Interviewer: The target is a bacterial MIP18 family-like domain-containing protein, possibly just one domain of it. Its sequence is: MKLREKIIQRLKEVIDPETLVDVVSMGLIKNLNVTEEGNVSLEFQPSSSVCPLALPLALDIENALKTLSEIRDLSVTIRDHQMAVELNRYLKKERE

The starting binder is a nanobody, numbered sequentially along its chain: QVQLQESGGGLVQAGGSLRLSCAASGSTSSIFVMGWYRQAPGKEREFVAGILPLGLTNYADSVKGRFTISRDNDTVYLQMNSLKPEDTAVYYCAAYTWKRGVPGTITAYWGQGTQVTVSS

Here is the predicted structure of the unmutated complex.
């Protein structure tokens, strides 16, 4: 199984507790890019610009993907959210 | 396990004010978000206001400037000013627990809801 397919399968384990549907099936994962070197980037688009769960879901996405040893570098960015700047600043700091 | 107890709903004339309260009890140390949703007849439930991580607060555009969410320990309040008939809905308190570092542990808890009715 290619790394991209492993990522998608792993992300299906991240569930939005409001809907009880995984983030992939809800269409919340955007612009997934995977290089041959294992550099992975994606955007997390919460279901609304005011979603109160944007940060913990983004952290769950990061933590789920960290279990894949083939990923060399991972970048998860929150998009289309009222608090995106503050939340993305937090995500960057937690990676350091 | 978290229990939520809501109070403060009722009937008010347009332009009036109400203050909703929601007290959380039980395993509250894992609560990372508390807030309010509402559901009007024939409409989907919508987010109103929340106390988010990092001390942030967030509001639906339709209530900004009129509603204020605040927190005292495990109790959250929603001060609703300049009420309009379109604010009429059942208001639900929500709390979300999360075990940091363990994916798939975000769990939602809901109050029973309190009716807010704004007459013209």

Where does it sit?

Designer: It covers the target's loops around Pro17 and Pro52, the helix running from Leu55 past Asp60, and the stretch from Met83 to Tyr90. All structures and binding effects here come from computation, not measurement.

Interviewer: What happens with P103M and I106E in the binder's CDR3?

Designer: Pro103 rests on the target's Asn63 and Ala64, and Ile106 on Pro17, Pro56 and Leu57. The pair is computed to be strongly unfavorable, leaving no reliable binding pose. Burying a charge in that nonpolar patch is a plausible cause, though either substitution could contribute.

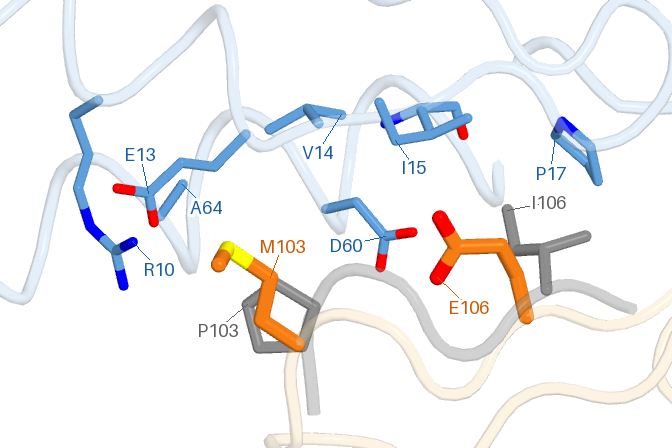
I106E and P103M near the target's Pro17, Asp60 and Ala64, with old side chains gray, new ones orange and target residues blue. Only one of the repeated predictions is pictured each time, with dashes for its possible hydrogen bonds; the text counts only contacts that most of the models share.

Interviewer: And N58L with V102S?

Designer: In CDR2, Asn58 touches the target's Val50 and hydrogen-bonds to its backbone; in CDR3, Val102 grazes Asp60. This variant is computed to be favorable and becomes the current lead. Leu58 lies against Val50, Pro52, His81 and Gln82, while the Ser102 backbone bonds to Arg10. Broader packing may outweigh the lost hydrogen bond, but the substitutions' shares can't be separated.

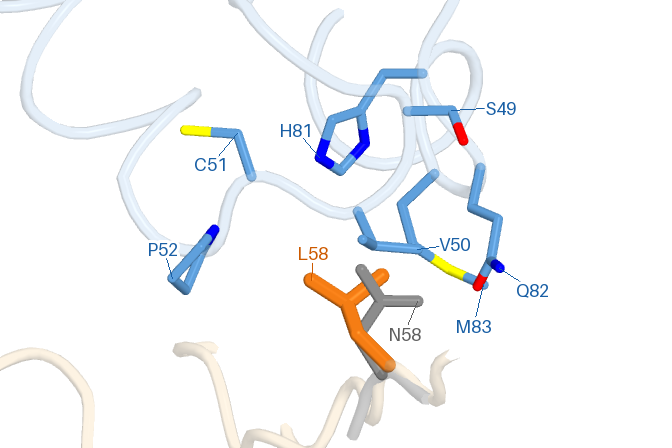
N58L beside the target's Val50, Pro52, His81 and Gln82.

Interviewer: What about L58R and I106Y?

Designer: Leu58 has the contacts just described, and Ile106 now touches the target's Leu53 as well as Pro17, Pro56 and Leu57. The change is computed to be highly unfavorable, with no dependable pose. Arginine adds charge and tyrosine adds bulk, and either may disrupt close packing.

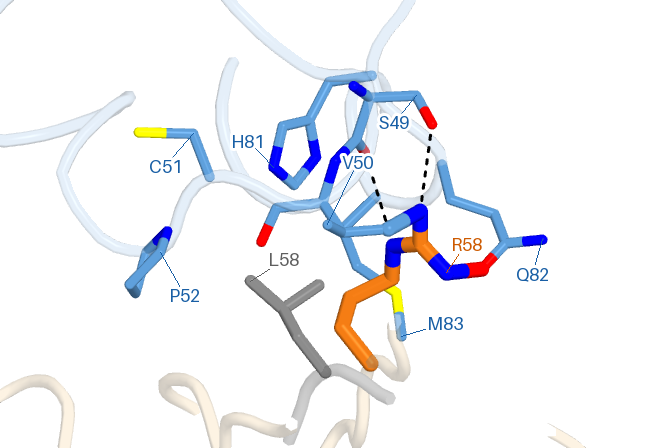
L58R near the target's Val50, Pro52 and Met83.

Interviewer: How do L52V and Y96F fare?

Designer: The binder's Leu52, in CDR2, touches the target's Pro52. Tyr96, in CDR3, meets Leu53 and hydrogen-bonds to Glu18. Together the substitutions are computed to be favorable, and both join the current lead. Val52 still meets Pro52, and Phe96 lies against Pro17, Glu18 and Leu53. Dropping the hydroxyl may let the ring settle better, though the smaller valine could also help.

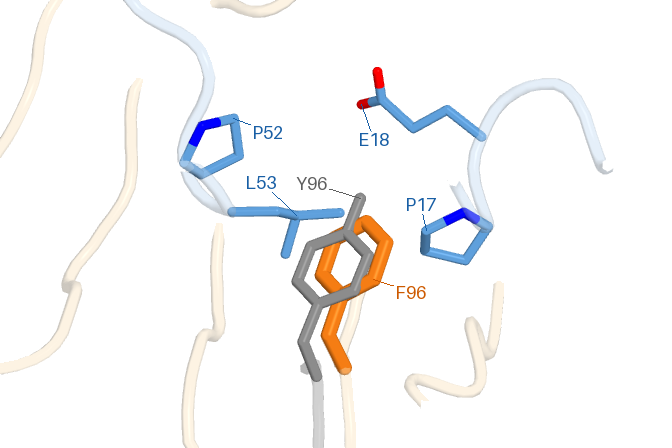
Y96F among the target's Pro17, Glu18 and Leu53.

Interviewer: Suppose CDR3 takes W98I and G104K?

Designer: Trp98 covers the target's Pro56, Leu59 and Asp60, and both it and the Gly104 backbone hydrogen-bond to Asp60. That variant is computed to be very unfavorable. Ile98 makes no lasting contact, and Lys104 only brushes Asp60 and Asn63. Isoleucine lacks the ring's reach and hydrogen-bond donor, and lysine may distort a turn suited to glycine.

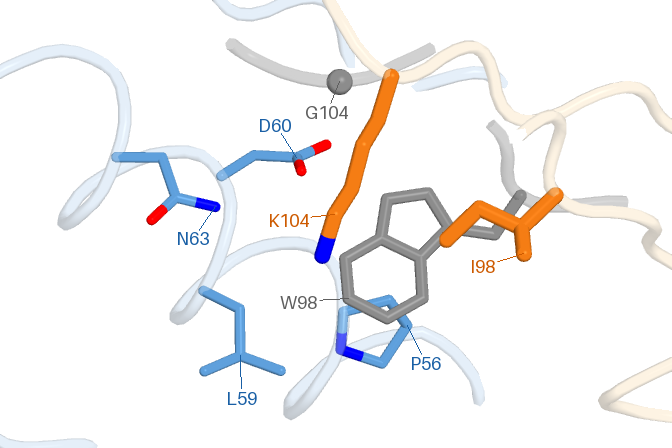
W98I and G104K by the target's Pro56, Leu59, Asp60 and Asn63.

Interviewer: What do F96Q and I106P do?

Designer: Phe96 and Ile106 share the target's Pro17 and Leu53, with Ile106 extending to Pro56 and Leu57. Replacing both is computed to be sharply unfavorable, and no credible pose emerges. Glutamine probably covers this greasy surface poorly, while proline may bend the loop.

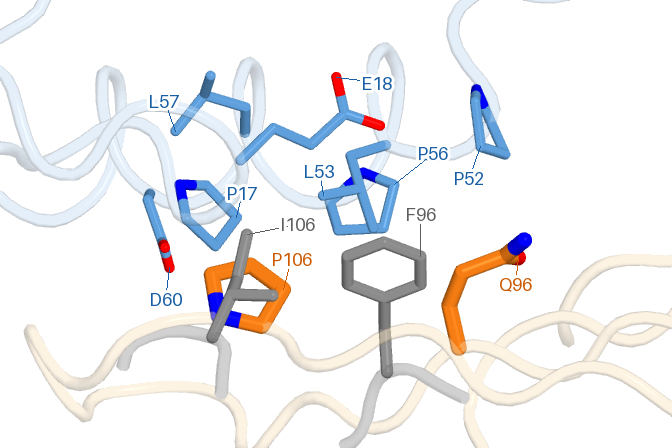
I106P and F96Q near the target's Pro17, Leu53, Pro56 and Leu57.

Interviewer: And W98Y with P103S?

Designer: Trp98 bonds to Asp60, and Pro103 now nestles against the target's Glu13, Val14, Asp60 and Ala64. The result is computed to be unfavorable. Tyr98 keeps Pro56 and Leu59 but bonds to Asn63 instead, and Ser103 scarcely reaches Asp60. Loosening both holds around Asp60 at once may be the cost.

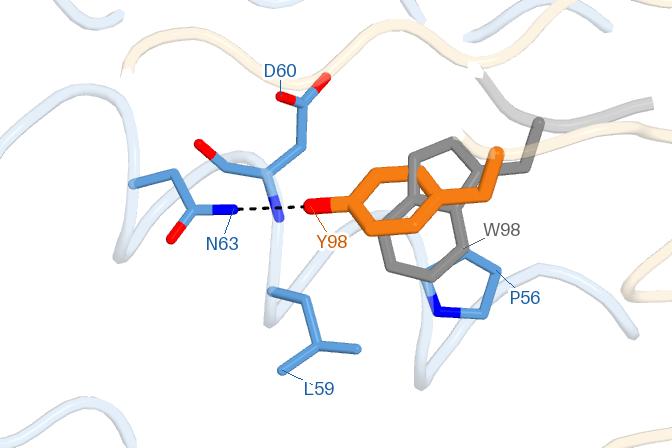
W98Y beside the target's Pro56, Leu59, Asp60 and Asn63.

Interviewer: What comes of S102D and I106V?

Designer: Ser102 touches the target's Asn63 and bonds through its backbone to Arg10; Ile106 spans Pro17, Leu53, Pro56 and Leu57. This pairing is computed to be unfavorable. Asp102 keeps the backbone bond and meets Thr67, but Val106 loses Pro56 and Leu57. Valine may be too short, although the added charge could matter too.

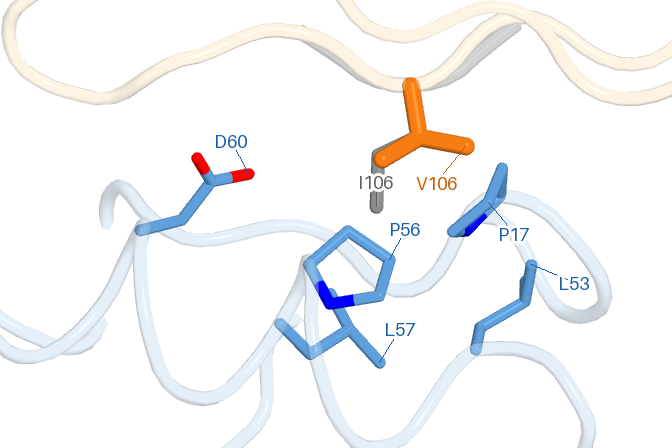
I106V near the target's Pro17, Leu53, Pro56 and Leu57.

Interviewer: How about S102T and P103Y?

Designer: These replace the serine bonded to Arg10 and the proline lying between Val14 and Ala64. The effect is computed to be about neutral, so the current lead stands. The Thr102 backbone bonds to Asn63, and Tyr103 spreads from Arg10 to Ala64, hydrogen-bonding to Glu13. However, the binder's Trp98 loses packing against Pro56 and Asp60, perhaps cancelling those gains.

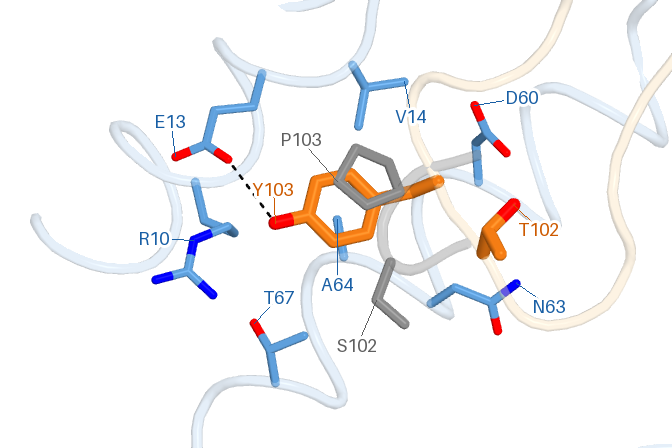
P103Y and S102T by the target's Arg10, Glu13, Asn63 and Ala64.

Interviewer: In CDR2, what about L56I and L58Y?

Designer: Both leucines touch the target's Met83, and Leu58 also meets Val50, Pro52 and His81. The variant is computed to be markedly unfavorable. Tyr58 keeps those partners and adds Gln82, but Ile56 nearly loses Met83, and the binder's Phe32, Val52 and Leu54 each give up packing. The new shapes may push the surrounding loops out of register.

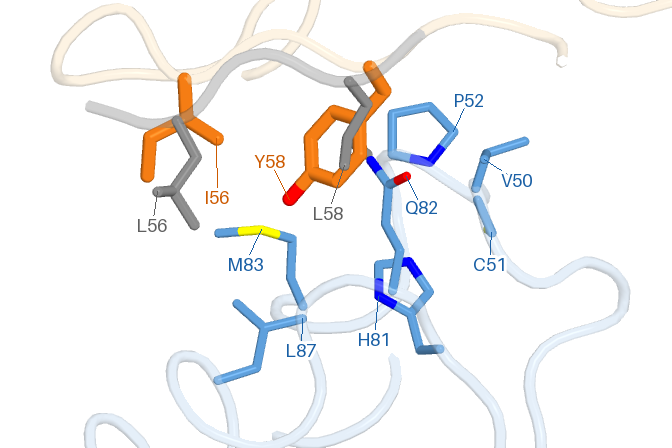
L58Y and L56I near the target's Val50, Pro52, Gln82 and Met83.

Interviewer: And F32L with L54A?

Designer: Phe32, in CDR1, rests on the target's Leu53 and Pro56; Leu54, in CDR2, on Leu55 and Tyr90. Shrinking both is computed to be unfavorable. Leu32 retains only Pro56, and Ala54 has no stable contact. The lost nonpolar coverage probably outweighs a new salt bridge from the binder's Arg100 to Glu94.

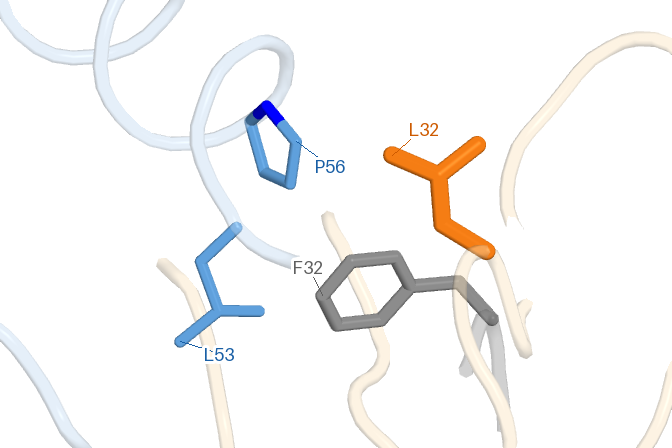
F32L beside the target's Leu53 and Pro56.

Interviewer: What happens with F32W and L56R?

Designer: Phe32 again starts on Leu53 and Pro56, and the binder's Leu56 on Met83. These substitutions are computed to be favorable, making a new current lead. Trp32 stretches across the target's Leu55, Pro56 and Leu59. Arg56 keeps Met83 and forms a salt bridge with Glu86. A wider ring on a nonpolar helix face and a complementary charge could each help.

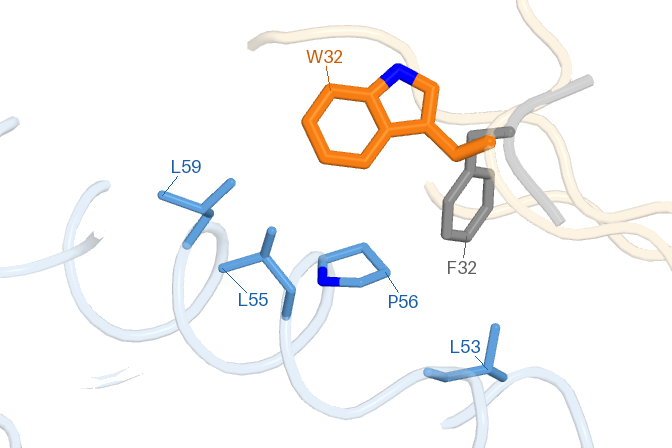
F32W against the target's Leu55, Pro56 and Leu59.

Interviewer: What about T57Y and P103G?

Designer: Thr57, in CDR2, only skims the target's Gln82, whereas Pro103 contacts Glu13, Val14, Asp60 and Ala64. The pair is computed to be roughly neutral and isn't kept. Tyr57 stays peripheral, and Gly103 hardly touches anything. Proline's packing thus seems dispensable here, and the contacts don't explain why.

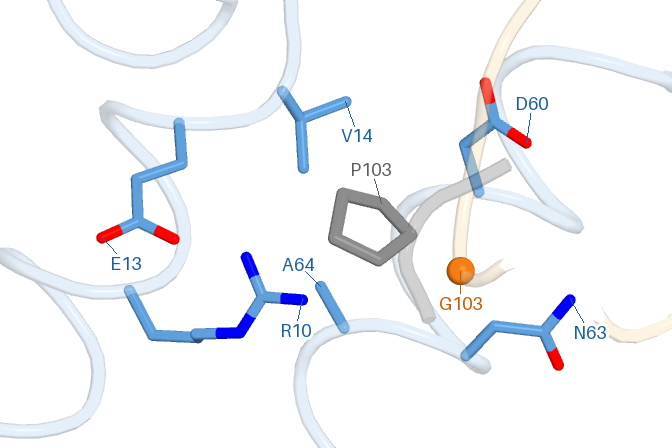
P103G near the target's Glu13, Val14, Asp60 and Ala64.

Interviewer: And L58I with F96N?

Designer: Leu58 now sits on the target's Val50, Gln82 and Met83, and Phe96 on Pro17, Glu18 and Leu53. Here the change is computed to be strongly unfavorable. Ile58 loses Met83, and Asn96 holds only Leu53. A small polar residue likely can't replace the ring, and isoleucine's different branching may add to the loss.

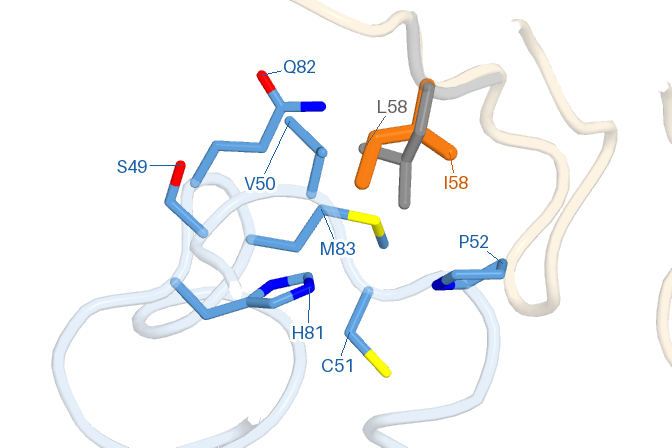
L58I by the target's Val50, Gln82 and Met83.

Interviewer: How do L54F and F96S compare?

Designer: Leu54 now touches the target's Glu86 and Tyr90, while Phe96 covers Pro17, Glu18 and Leu53. This variant is computed to be heavily unfavorable. Phe54 keeps the same partners, but Ser96 just grazes Leu53. That points toward position 96, where every small or polar replacement has accompanied a large predicted loss, though never as a lone substitution.

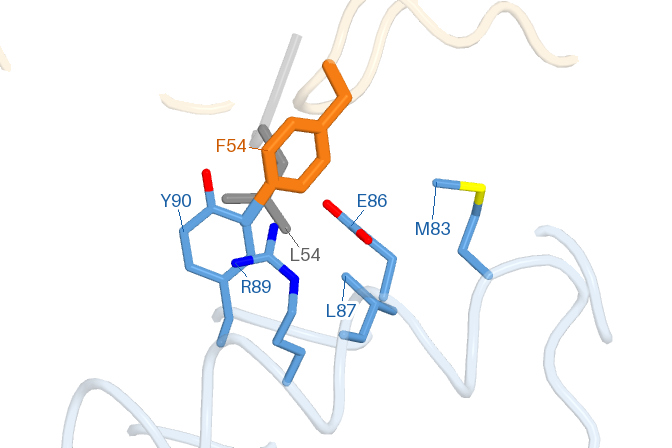
L54F beside the target's Glu86 and Tyr90.

Interviewer: What if W98Y comes with S102K?

Designer: Trp98 lies on the target's Pro56, Leu59 and Asp60, bonding to the last, and the Ser102 backbone bonds to Arg10. The outcome is computed to be essentially neutral, leaving the current lead in place. Tyr98 preserves all of tryptophan's contacts this time, and Lys102 keeps the backbone bond while reaching Asn63 and Thr67. Tyrosine can apparently serve when it still engages Asp60.

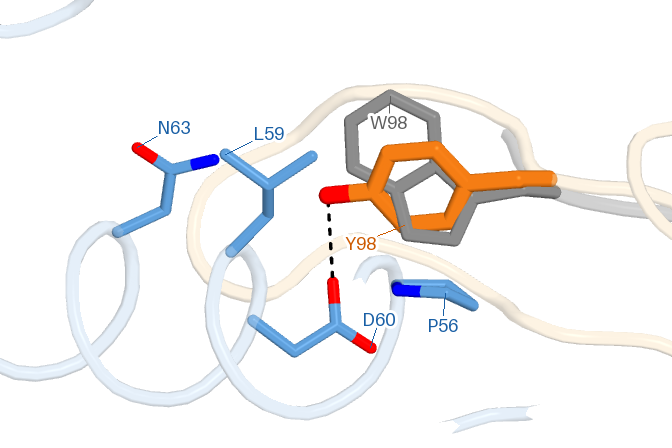
W98Y against the target's Pro56, Leu59 and Asp60.

Interviewer: And V33W with A108L?

Designer: Val33, in CDR1, sits on the target's Pro52 and Leu53; Ala108, in CDR3, is barely within reach of Pro17. Enlarging both is computed to be very unfavorable. Leu108 meets Glu18, but Trp33 loses Leu53, the binder's Val52 leaves Pro52 and Met83, and Trp32 leaves Leu59. Tryptophan at 33 may be wedging the surfaces apart.

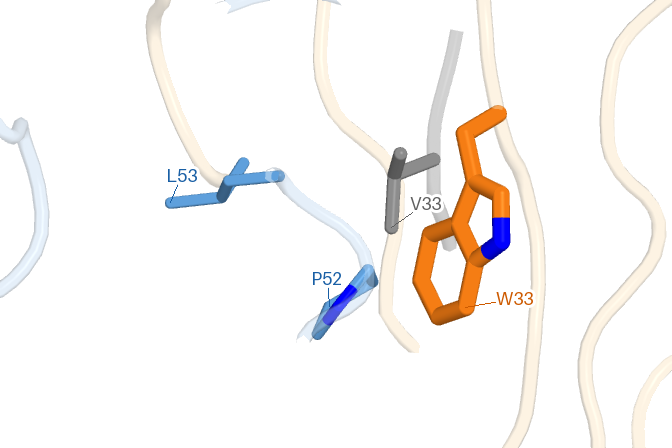
V33W next to the target's Pro52 and Leu53.

Interviewer: What do S102T and T105Y change?

Designer: Ser102 has its backbone bond to the target's Arg10, and Thr105, also in CDR3, brushes Asp60. The pair is computed to be close to neutral and isn't adopted. Thr102 trades the bond for packing on Asn63 and Thr67, and Tyr105 remains marginal. Both positions probably lie at a forgiving edge.

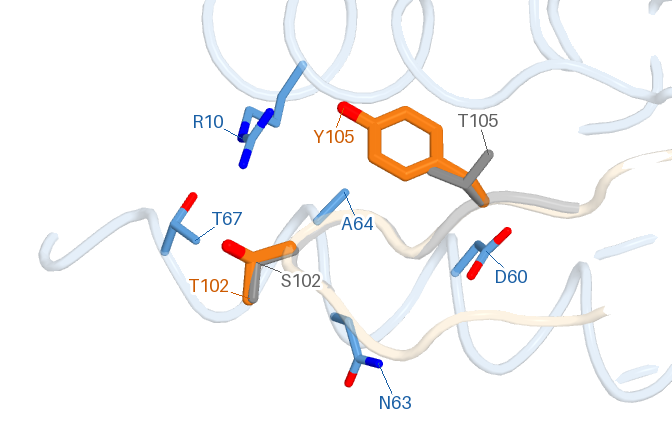
S102T and T105Y near the target's Arg10, Asp60, Asn63 and Thr67.

Interviewer: Which design comes out best overall?

Designer: The one carrying N58L, V102S, L52V, Y96F, F32W and L56R. It is computed to be far more favorable than the start, with a confidently modelled interface. Its sequence is: QVQLQESGGGLVQAGGSLRLSCAASGSTSSIWVMGWYRQAPGKEREFVAGIVPLGRTLYADSVKGRFTISRDNDTVYLQMNSLKPEDTAVYYCAAFTWKRGSPGTITAYWGQGTQVTVSS

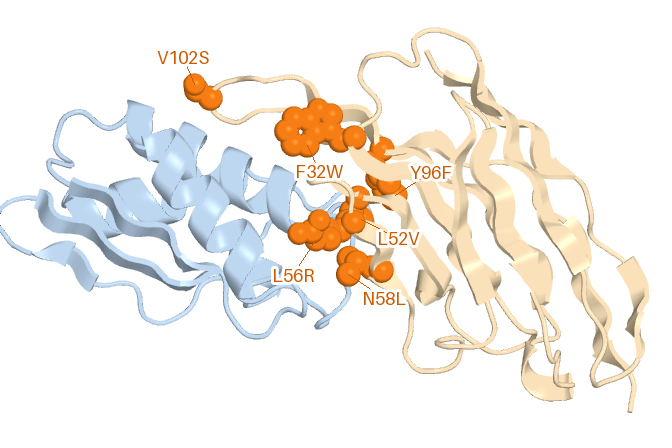
The final complex, with the target pale blue, the binder pale orange and side chains that differ from the start as orange spheres.

Interviewer: So what does this target want from a binder?

Designer: The predictions favor closely fitted nonpolar side chains, bearing in mind that every substitution came paired with another. The binder's Phe96 and Ile106 cover the target's Pro17, Leu53, Pro56 and Leu57. Trp32 spreads over Leu55, Pro56 and Leu59. Compact valines at 33 and 52 flank the target's Pro52, Leu58 fits between Val50 and Met83, and Leu54 reaches Tyr90. Framework residues Tyr37 and Phe47 add contacts with Glu18 and Val50, respectively.

They also favor polar groups with specific partners: an aromatic hydrogen-bond donor at 98 and the Gly104 backbone for the target's Asp60, and arginine at 56 for Glu86. Positions 57, 102, 103 and 105 appear more tolerant.

They argue against small polar residues at 96, a nonaromatic side chain at 98, bulk at 33, shrinking 32 and 54 together, and the tested departures from Leu58 and Ile106, even ones as mild as isoleucine for leucine or valine for isoleucine.